Reshaping a nanobody against a nucleotide pyrophosphohydrolase

Our target is a nucleotide pyrophosphohydrolase, or possibly one domain of it, from an unclassified member of Candidatus Saccharibacteria. The site we are looking at is mostly helical, with one short loop, and it mixes aromatic rings with acidic side chains.

Here is the target: MSDVTDLQKRAMLLRERYNEINDRNGYARWNGQDYTSGLVGDVGDLIKIVMAKENKRSGSDIDDKLRHELGDILWSLFVIAETYNINLEQAFYQTMQELEQRLAA

And here is the starting binder, a nanobody of 124 residues: QVQLQESGGGLVQAGGSLKLSCTASGLTSSLKVMGWFRQIARKKREFVASIMLSIGYTNYLDSVKGRFIISRDDAKNTLYLQMNSLKPEDTAVYYCAARNRNPGTDAAEVYDYWGQGTQVTVSS

In silico complex, binder last:
């Protein structure tokens, strides 16, 4: 099992713990729309962090915020991919191959 | 260090309406979600509604869907809960809450900041 596939499975373990919390409280489990909506919000926050970093605003926590935001985004991508039965590693390699072929003369 | 303050609670007859407000202050730029919970004495806080601040995506407790509307005014850092068609079982202390992350749940344990609560009483 590849390292990327291991990360995707680890992300699923956390999702299942959230599913258990929702079940115990009588709340609906989060679906793909819920996770995708969260991802869009995280990307919006990422651009704010990047703008702050590029404007050279001092702040000892900007790098920590960037690391945390990228981690949250990656987790969300794995959860969404698994929700729709997509192997994210294979999707990435296929996309790279297609783009590289377009650039070859 | 976010501080939340609710207002707008009160006494209302069944079938009536109330609008709750919650003003956020402090380090609010890190907030990702705000929401409303309610509590009857000696019971757990129950999720009512939430909104993802960046895109306005909302979630509701099933029993309040179609009756309650969560909204926000980003310029004023203020969260609202419009409560329509109120029933006696909606009687509770309503709490404003906020969190910094988008986990896979709206359970109370993932919310980082809480207000002091505002009483809503719906008479039969």
């Amino acid at each position: 099992m590849s390292d990327v596939t291991d990360l995707q499975k680890r992300a699923m373990l956390l999702r299942e713990r959230y599913n258990e919390i929702n079940d115990r409280n009588g709340y609906a489990r989060w679906n793909g729309q819920d996770y995708t909506s969260g991802l869009v919000g995280d990307v919006g926050d990422l651009i704010k962090i990047v703008m702050a970093k590029e404007n050279k605003r001092s702040g000892s926590d900007i790098d920590d915020k960037l690391r945390h935001e990228l981690g949250d985004i990656l987790w969300s991508l794995f959860v969404i991919a698994e929700t729709y039965n997509i192997n994210l590693e294979q999707a990435f390699y296929q996309t790279m191959q297609e783009l590289e072929q377009r650039l070859a003369a | 260090q976010v501080q939340l303050q609710e207002s707008g609670g009160g006494l209302v007859q069944a079938g009536g309406s109330l609008k709750l407000s919650c003003t956020a202050s402090g380090l609010t730029s890190s907030l990702k979600v705000m929401g409303w919970f309610r509590q009857i004495a000696r019971k757990k806080r129950e999720f009512v509604a939430s909104i993802m601040l960046s895109i306005g995506y909302t979630n509701y407790l099933d029993s309040v869907k179609g009756r309650f509307i969560i909204s926000r005014d980003d310029a004023k850092n203020t969260l609202y809960l419009q409560m329509n068609s109120l029933k006696p079982e909606d009687t509770a202390v309503y709490y404003c809450a906020a969190r910094n992350r988008n986990p896979g749940t709206d359970a109370a344990e993932v919310y980082d900041y809480w207000g002091q609560g505002t009483q809503v009483t719906v008479s039969s």

Numbering runs sequentially along each chain, rather than by an antibody convention. Every structure here is computed, and every effect on binding is a model's judgment of that structure, with nothing measured.

At the outset, the binder's CDR1 puts Lys32 among the target's Asp42, Asp45 and Glu69. CDR2 lies along the helix that carries target Asp34 and Ser37, while CDR3 runs from target Asp72 across to Tyr18 and Asn22. At each step we make one or more swaps in the best binder so far, the working design, and compare the result with it.

We begin in CDR3. After T105V, the predicted affinity for the target is lower. The binder's Thr105 rests against target Tyr18 and Ile21 and hydrogen bonds to Asn22. Valine is nearly the same shape and keeps the packing, but it has no hydroxyl to make that bond. Binder Asp106 picks up hydrogen bonds while Asn102 drops one, so the loop adjusts, but the missing hydroxyl is the likeliest cause. We keep threonine.

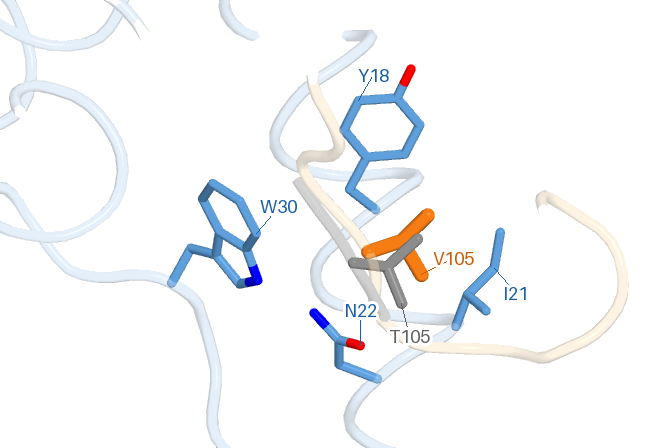
T105V beside target Tyr18, Ile21, Asn22 and Trp30, with the old side chain gray, the new one orange and the target's residues blue. Each close-up shows one of several predicted models, with close polar atoms joined by dashes; the discussion ignores those that don't recur across predictions.

With M52E installed, the nanobody is expected to be an inferior binder. Met52, in CDR2, lies across the target's Trp30, Ser37 and Gly38, whereas glutamate only grazes Gly41. We have probably traded a useful greasy contact for a negative charge near an already acidic surface. Methionine stays.

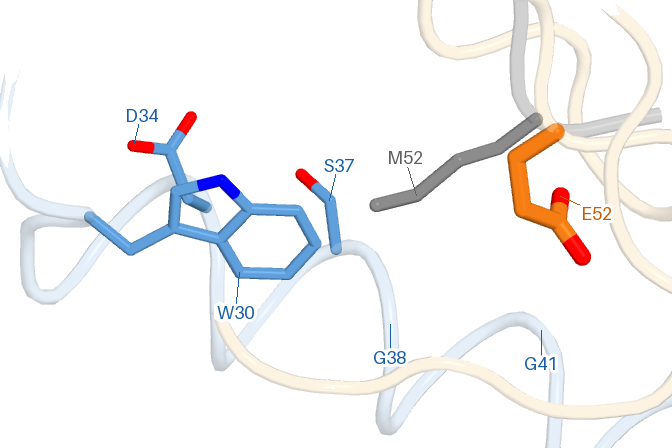
M52E with target Trp30, Asp34, Ser37, Gly38 and Gly41.

The modelled grip of the P103E variant on the target tightens. At this CDR3 position, proline packs against the target's Tyr18, and glutamate does the same while adding a hydrogen bond to it. The swap also frees the backbone from proline's ring, so either the bond or the freedom could be responsible. P103E enters the working design.

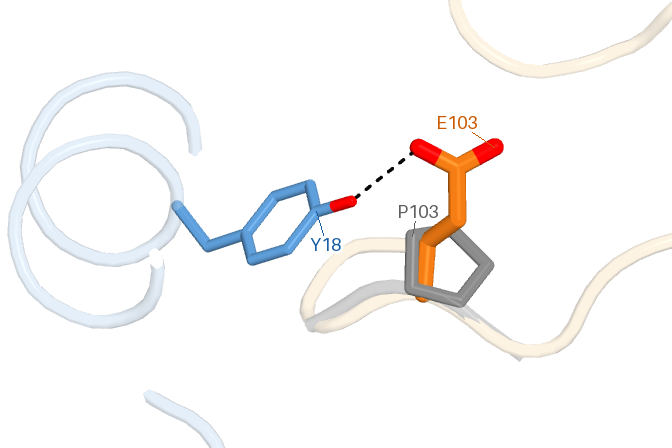
P103E next to target Tyr18.

After N59R, the predicted affinity is higher. Asn59, in CDR2, has no lasting contact with the target. Arginine is long enough to lie against target Trp30, form a salt bridge with Asp34 and hydrogen bond to the backbone of Ala28. An aromatic ring beside a carboxylate is a natural home for its flat, positive head. Elsewhere, the binder's framework residue Leu61 comes to rest on target Tyr27. We carry N59R forward.

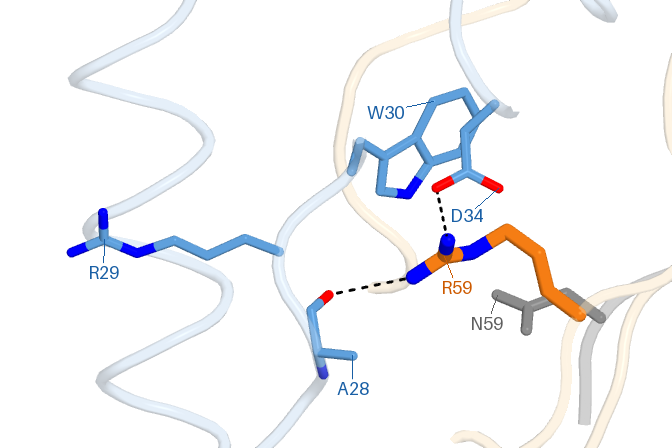
N59R with target Ala28, Arg29, Trp30 and Asp34.

With E103I installed, the model gives us an equivalent binder. Isoleucine still leans on the target's Tyr18 but cannot hydrogen bond to it. That suggests the bond is dispensable, and that the earlier gain came from replacing proline with a residue that suits the loop or the ring better. The working design keeps glutamate.

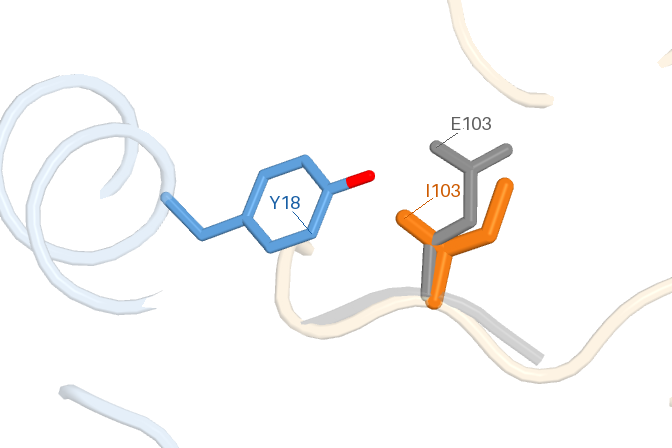
E103I next to target Tyr18.

The computed grip of the R59V/N102D/T105S variant loosens. Valine at 59 gives up everything arginine was doing. The binder's Asn102 had hydrogen bonded to target Asp42 and the backbone of Gly38, and aspartate instead brings a negative charge close to Asp42 and Asp72. Serine at 105 keeps the bond to target Asn22 but loses the packing on Tyr18. Each could plausibly cost something, and we cannot divide the blame. None is kept.

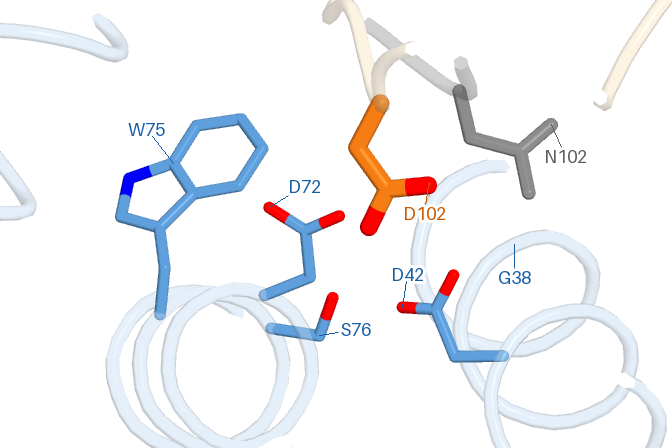
N102D among target Gly38, Asp42, Asp72, Trp75 and Ser76.

After N102R, the predicted affinity is about the same. Arginine packs along the target's Gly38 and Gly41 and forms salt bridges with Asp42 and Asp45, but gives up asparagine's hydrogen bond to the Gly38 backbone. Why no gain from the charge? Perhaps because binder Lys32 already pairs with both of those aspartates. We stay with asparagine.

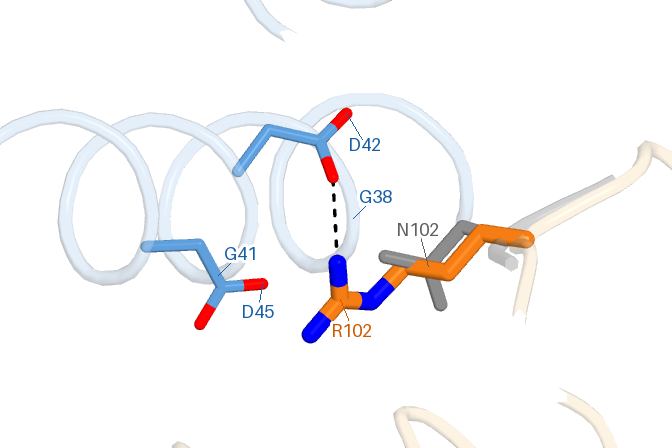
N102R with target Gly38, Gly41, Asp42 and Asp45.

With R59Y installed, we have what is predicted to be an inferior binder. Tyrosine only brushes the target's Ala28 and Asp34, so the salt bridge, the backbone hydrogen bond and the packing on Trp30 all go. A large side chain with a polar tip does not seem to be enough here, and arginine stays.

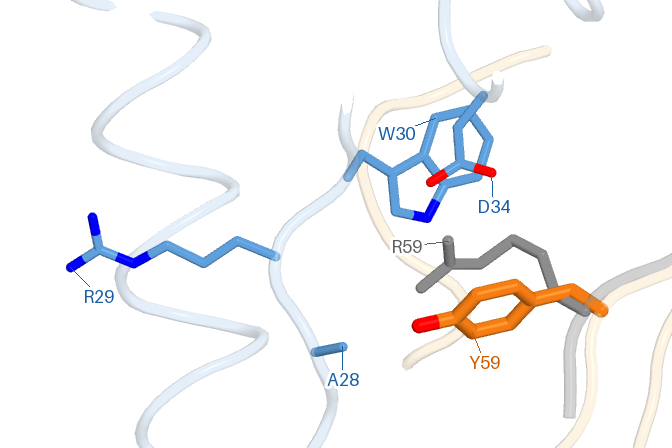
R59Y with target Ala28, Arg29, Trp30 and Asp34.

The modelled grip of the R59W variant loosens. Tryptophan does pack on target Trp30 and hydrogen bond to Asp34, but it lacks the charge and misses the Ala28 backbone. Binder Met52 also loses touch with Trp30. Taken with tyrosine, this suggests that arginine's combination of charge, reach and hydrogen bonding is what counts, and we retain it.

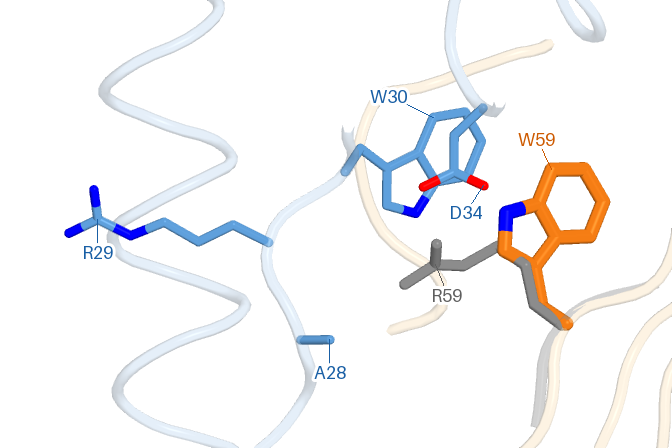
R59W with target Ala28, Arg29, Trp30 and Asp34.

After E103L/G104P/D106V, the computed affinity is essentially unchanged. Leucine at 103 keeps the packing on target Tyr18, without the hydrogen bond. Proline at 104 preserves the backbone bond to target Asn22 and nestles among Tyr18, Trp30, Tyr35 and Trp75. Valine at 106 still touches target Tyr27 but gives up aspartate's bonds to Asn22 and Trp30. Binder Lys32 and Met52 also shed some contacts. Gains and losses may be cancelling, and the working design stays as it is.

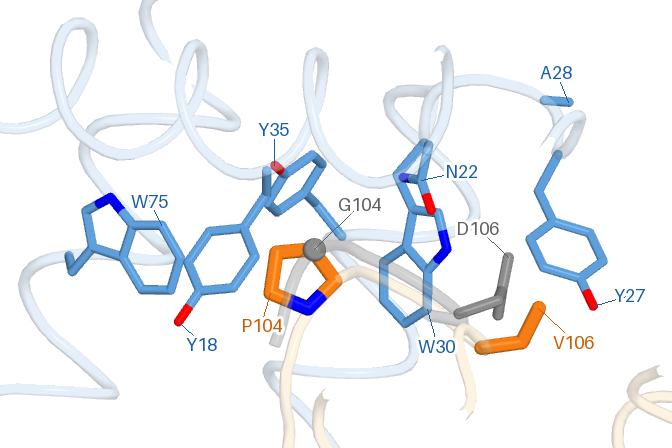
G104P and D106V with target Tyr18, Asn22, Tyr27, Ala28, Trp30, Tyr35 and Trp75.

With G104R installed, the nanobody is expected to be a far inferior binder. Glycine contributes just its backbone bond to target Asn22. Arginine keeps that, enters the same aromatic pocket as proline, and reaches target Asp42 and Ser76. That sounds attractive, but binder Lys32 loses its salt bridges to Asp42 and Glu69, and Met52 comes off Trp30. The long side chain probably fits only by disturbing the surrounding interface. Glycine stays.

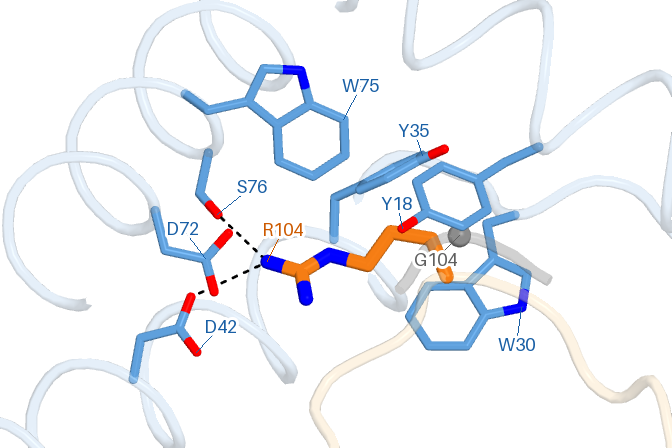
G104R among target Tyr18, Trp30, Tyr35, Asp42, Asp72, Trp75 and Ser76.

The predicted grip of the N102H/E103I/V110F variant tightens. Histidine at 102 keeps asparagine's hydrogen bonds to target Asp42 and the Gly38 backbone, and adds packing against Gly38 and Gly41, where the lack of side chains leaves room for a ring. Isoleucine at 103 rests on target Tyr18. Phenylalanine at 110, also in CDR3, reaches target Ile21, where valine had no regular partner. Since E103I alone made little difference, the gain probably involves one or both of the other swaps, but we cannot separate them. All three join the working design.

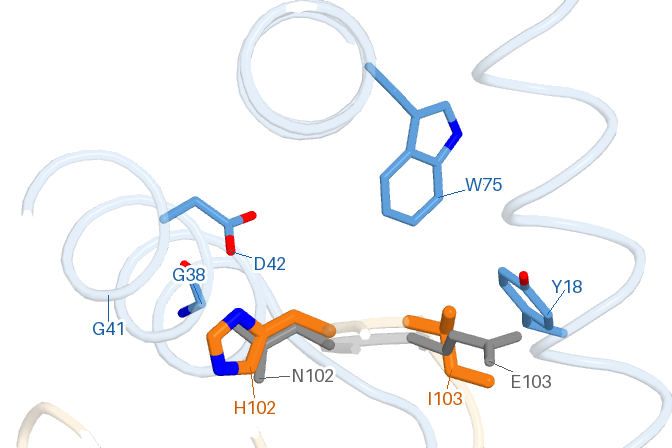
N102H and E103I with target Tyr18, Gly38, Gly41, Asp42 and Trp75.

After Y57Q/G104I/T105W, the predicted affinity is far lower. The model cannot place this binder with any confidence, so there are no new contacts to interpret. We have replaced Tyr57, which lay along target Gln33, Asp34 and Ser37, removed the hydroxyl at 105, and added bulk at both 104 and 105. Crowding in CDR3 is a reasonable guess, though only a guess. We discard the set.

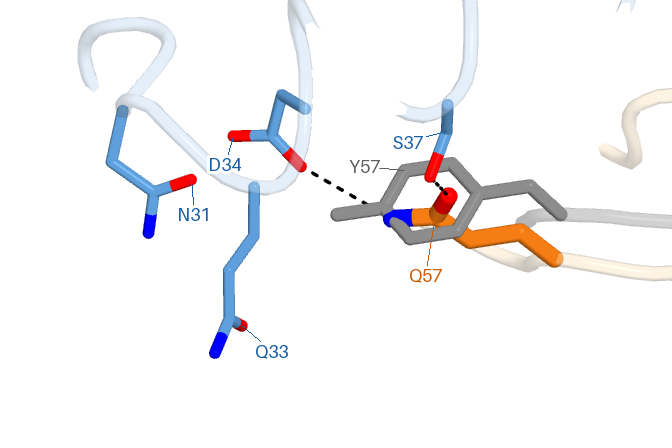
Y57Q with target Asn31, Gln33, Asp34 and Ser37.

With G104W installed, the model points to a much weaker binder. Tryptophan contacts the target's aromatic pocket and Asp72, but the backbone bond to Asn22 disappears, and binder His102 loses its bond to Gly38 and its packing on Gly41. As with arginine, a large residue here seems to make its own contacts at the expense of others. We hold on to glycine.

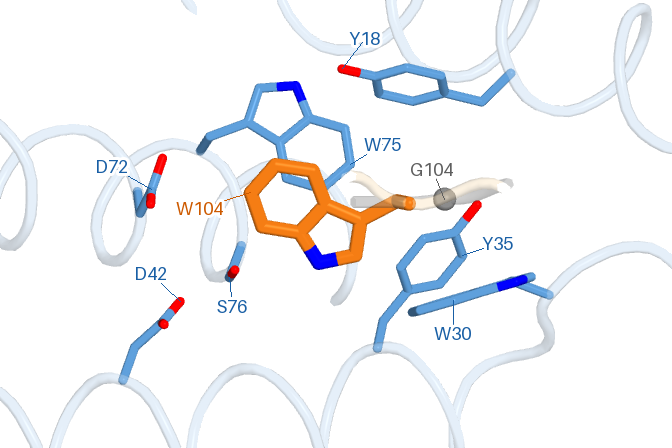
G104W among target Tyr18, Trp30, Tyr35, Asp42, Asp72, Trp75 and Ser76.

The computed grip of the K32G/Y57Q/R101K variant loosens. Glycine at 32 abandons the salt bridges to target Asp42, Asp45 and Glu69. Lysine at 101 keeps arginine's pairing with Asp72 and takes over Asp45 and Glu69, but not Asp42. Glutamine at 57 preserves tyrosine's hydrogen bond to target Asp34, though not the packing against it. One positive charge now serves an acidic patch that had two, which may explain the loss, although no swap is isolated. None goes forward.

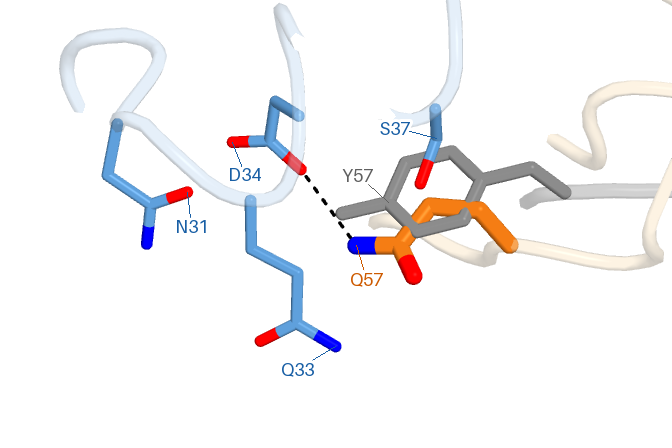
Y57Q with target Asn31, Gln33, Asp34 and Ser37.

After F110Y, the predicted affinity is about the same. Both rings pack on the target's Ile21, and tyrosine's hydroxyl finds no partner on the target, so it appears to be a bystander. We keep phenylalanine.

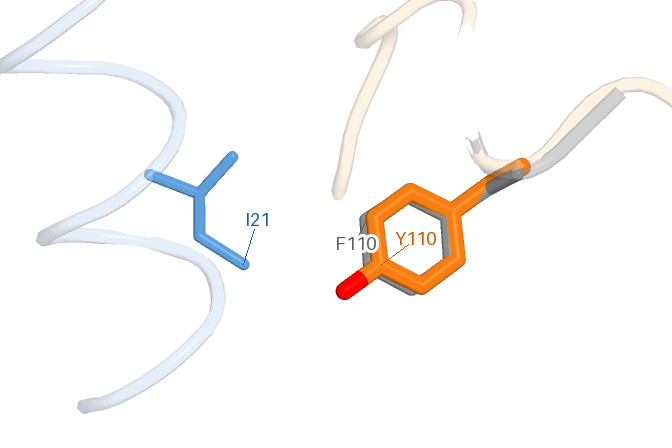
F110Y next to target Ile21.

The best design overall therefore carries N59R/N102H/P103I/V110F. It is predicted to bind far better than the starting nanobody, and its interface is modelled with confidence.

Here is its sequence: QVQLQESGGGLVQAGGSLKLSCTASGLTSSLKVMGWFRQIARKKREFVASIMLSIGYTRYLDSVKGRFIISRDDAKNTLYLQMNSLKPEDTAVYYCAARNRHIGTDAAEFYDYWGQGTQVTVSS

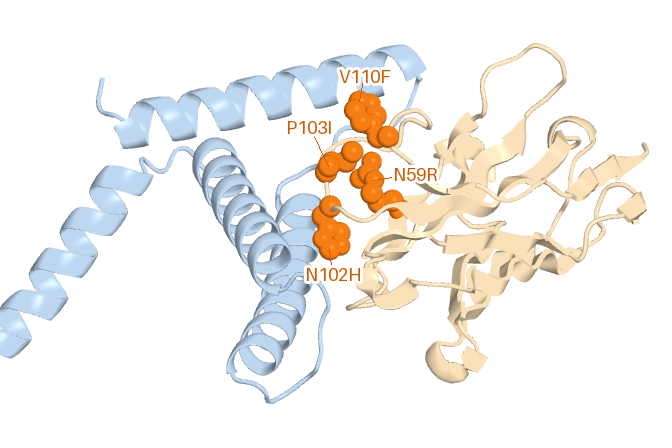
The whole final complex, with the target pale blue, the binder pale orange and the side chains that differ from the start as orange spheres.

So what does this target want from a binder? The predictions favor positive charge facing its acidic residues. Arg59 is the clearest case, pairing with target Asp34 while lying on Trp30, and neither tyrosine nor tryptophan replaces it. Lys32 and Arg101 cover the target's Asp42, Asp45, Glu69 and Asp72, though neither is tested alone. Adding arginine at 102 brings no further gain, and the favored design has histidine there, bonded to Asp42 and the Gly38 backbone.

Around those charges, the predictions favor close packing: Met52 on target Trp30, Tyr57 along the Asp34 helix, and a phenylalanine or tyrosine at 110 against Ile21. Position 103, on target Tyr18, accepts glutamate or isoleucine in preference to the original proline. The bonds to target Asn22 appear best served by a hydroxyl at 105 and a small residue at 104, with glycine retained and proline tolerated in one combination.

What they disfavor is glutamate at 52, probably aspartate at 102, and above all a bulky side chain at 104, where new contacts with the target come at the cost of those the binder already has.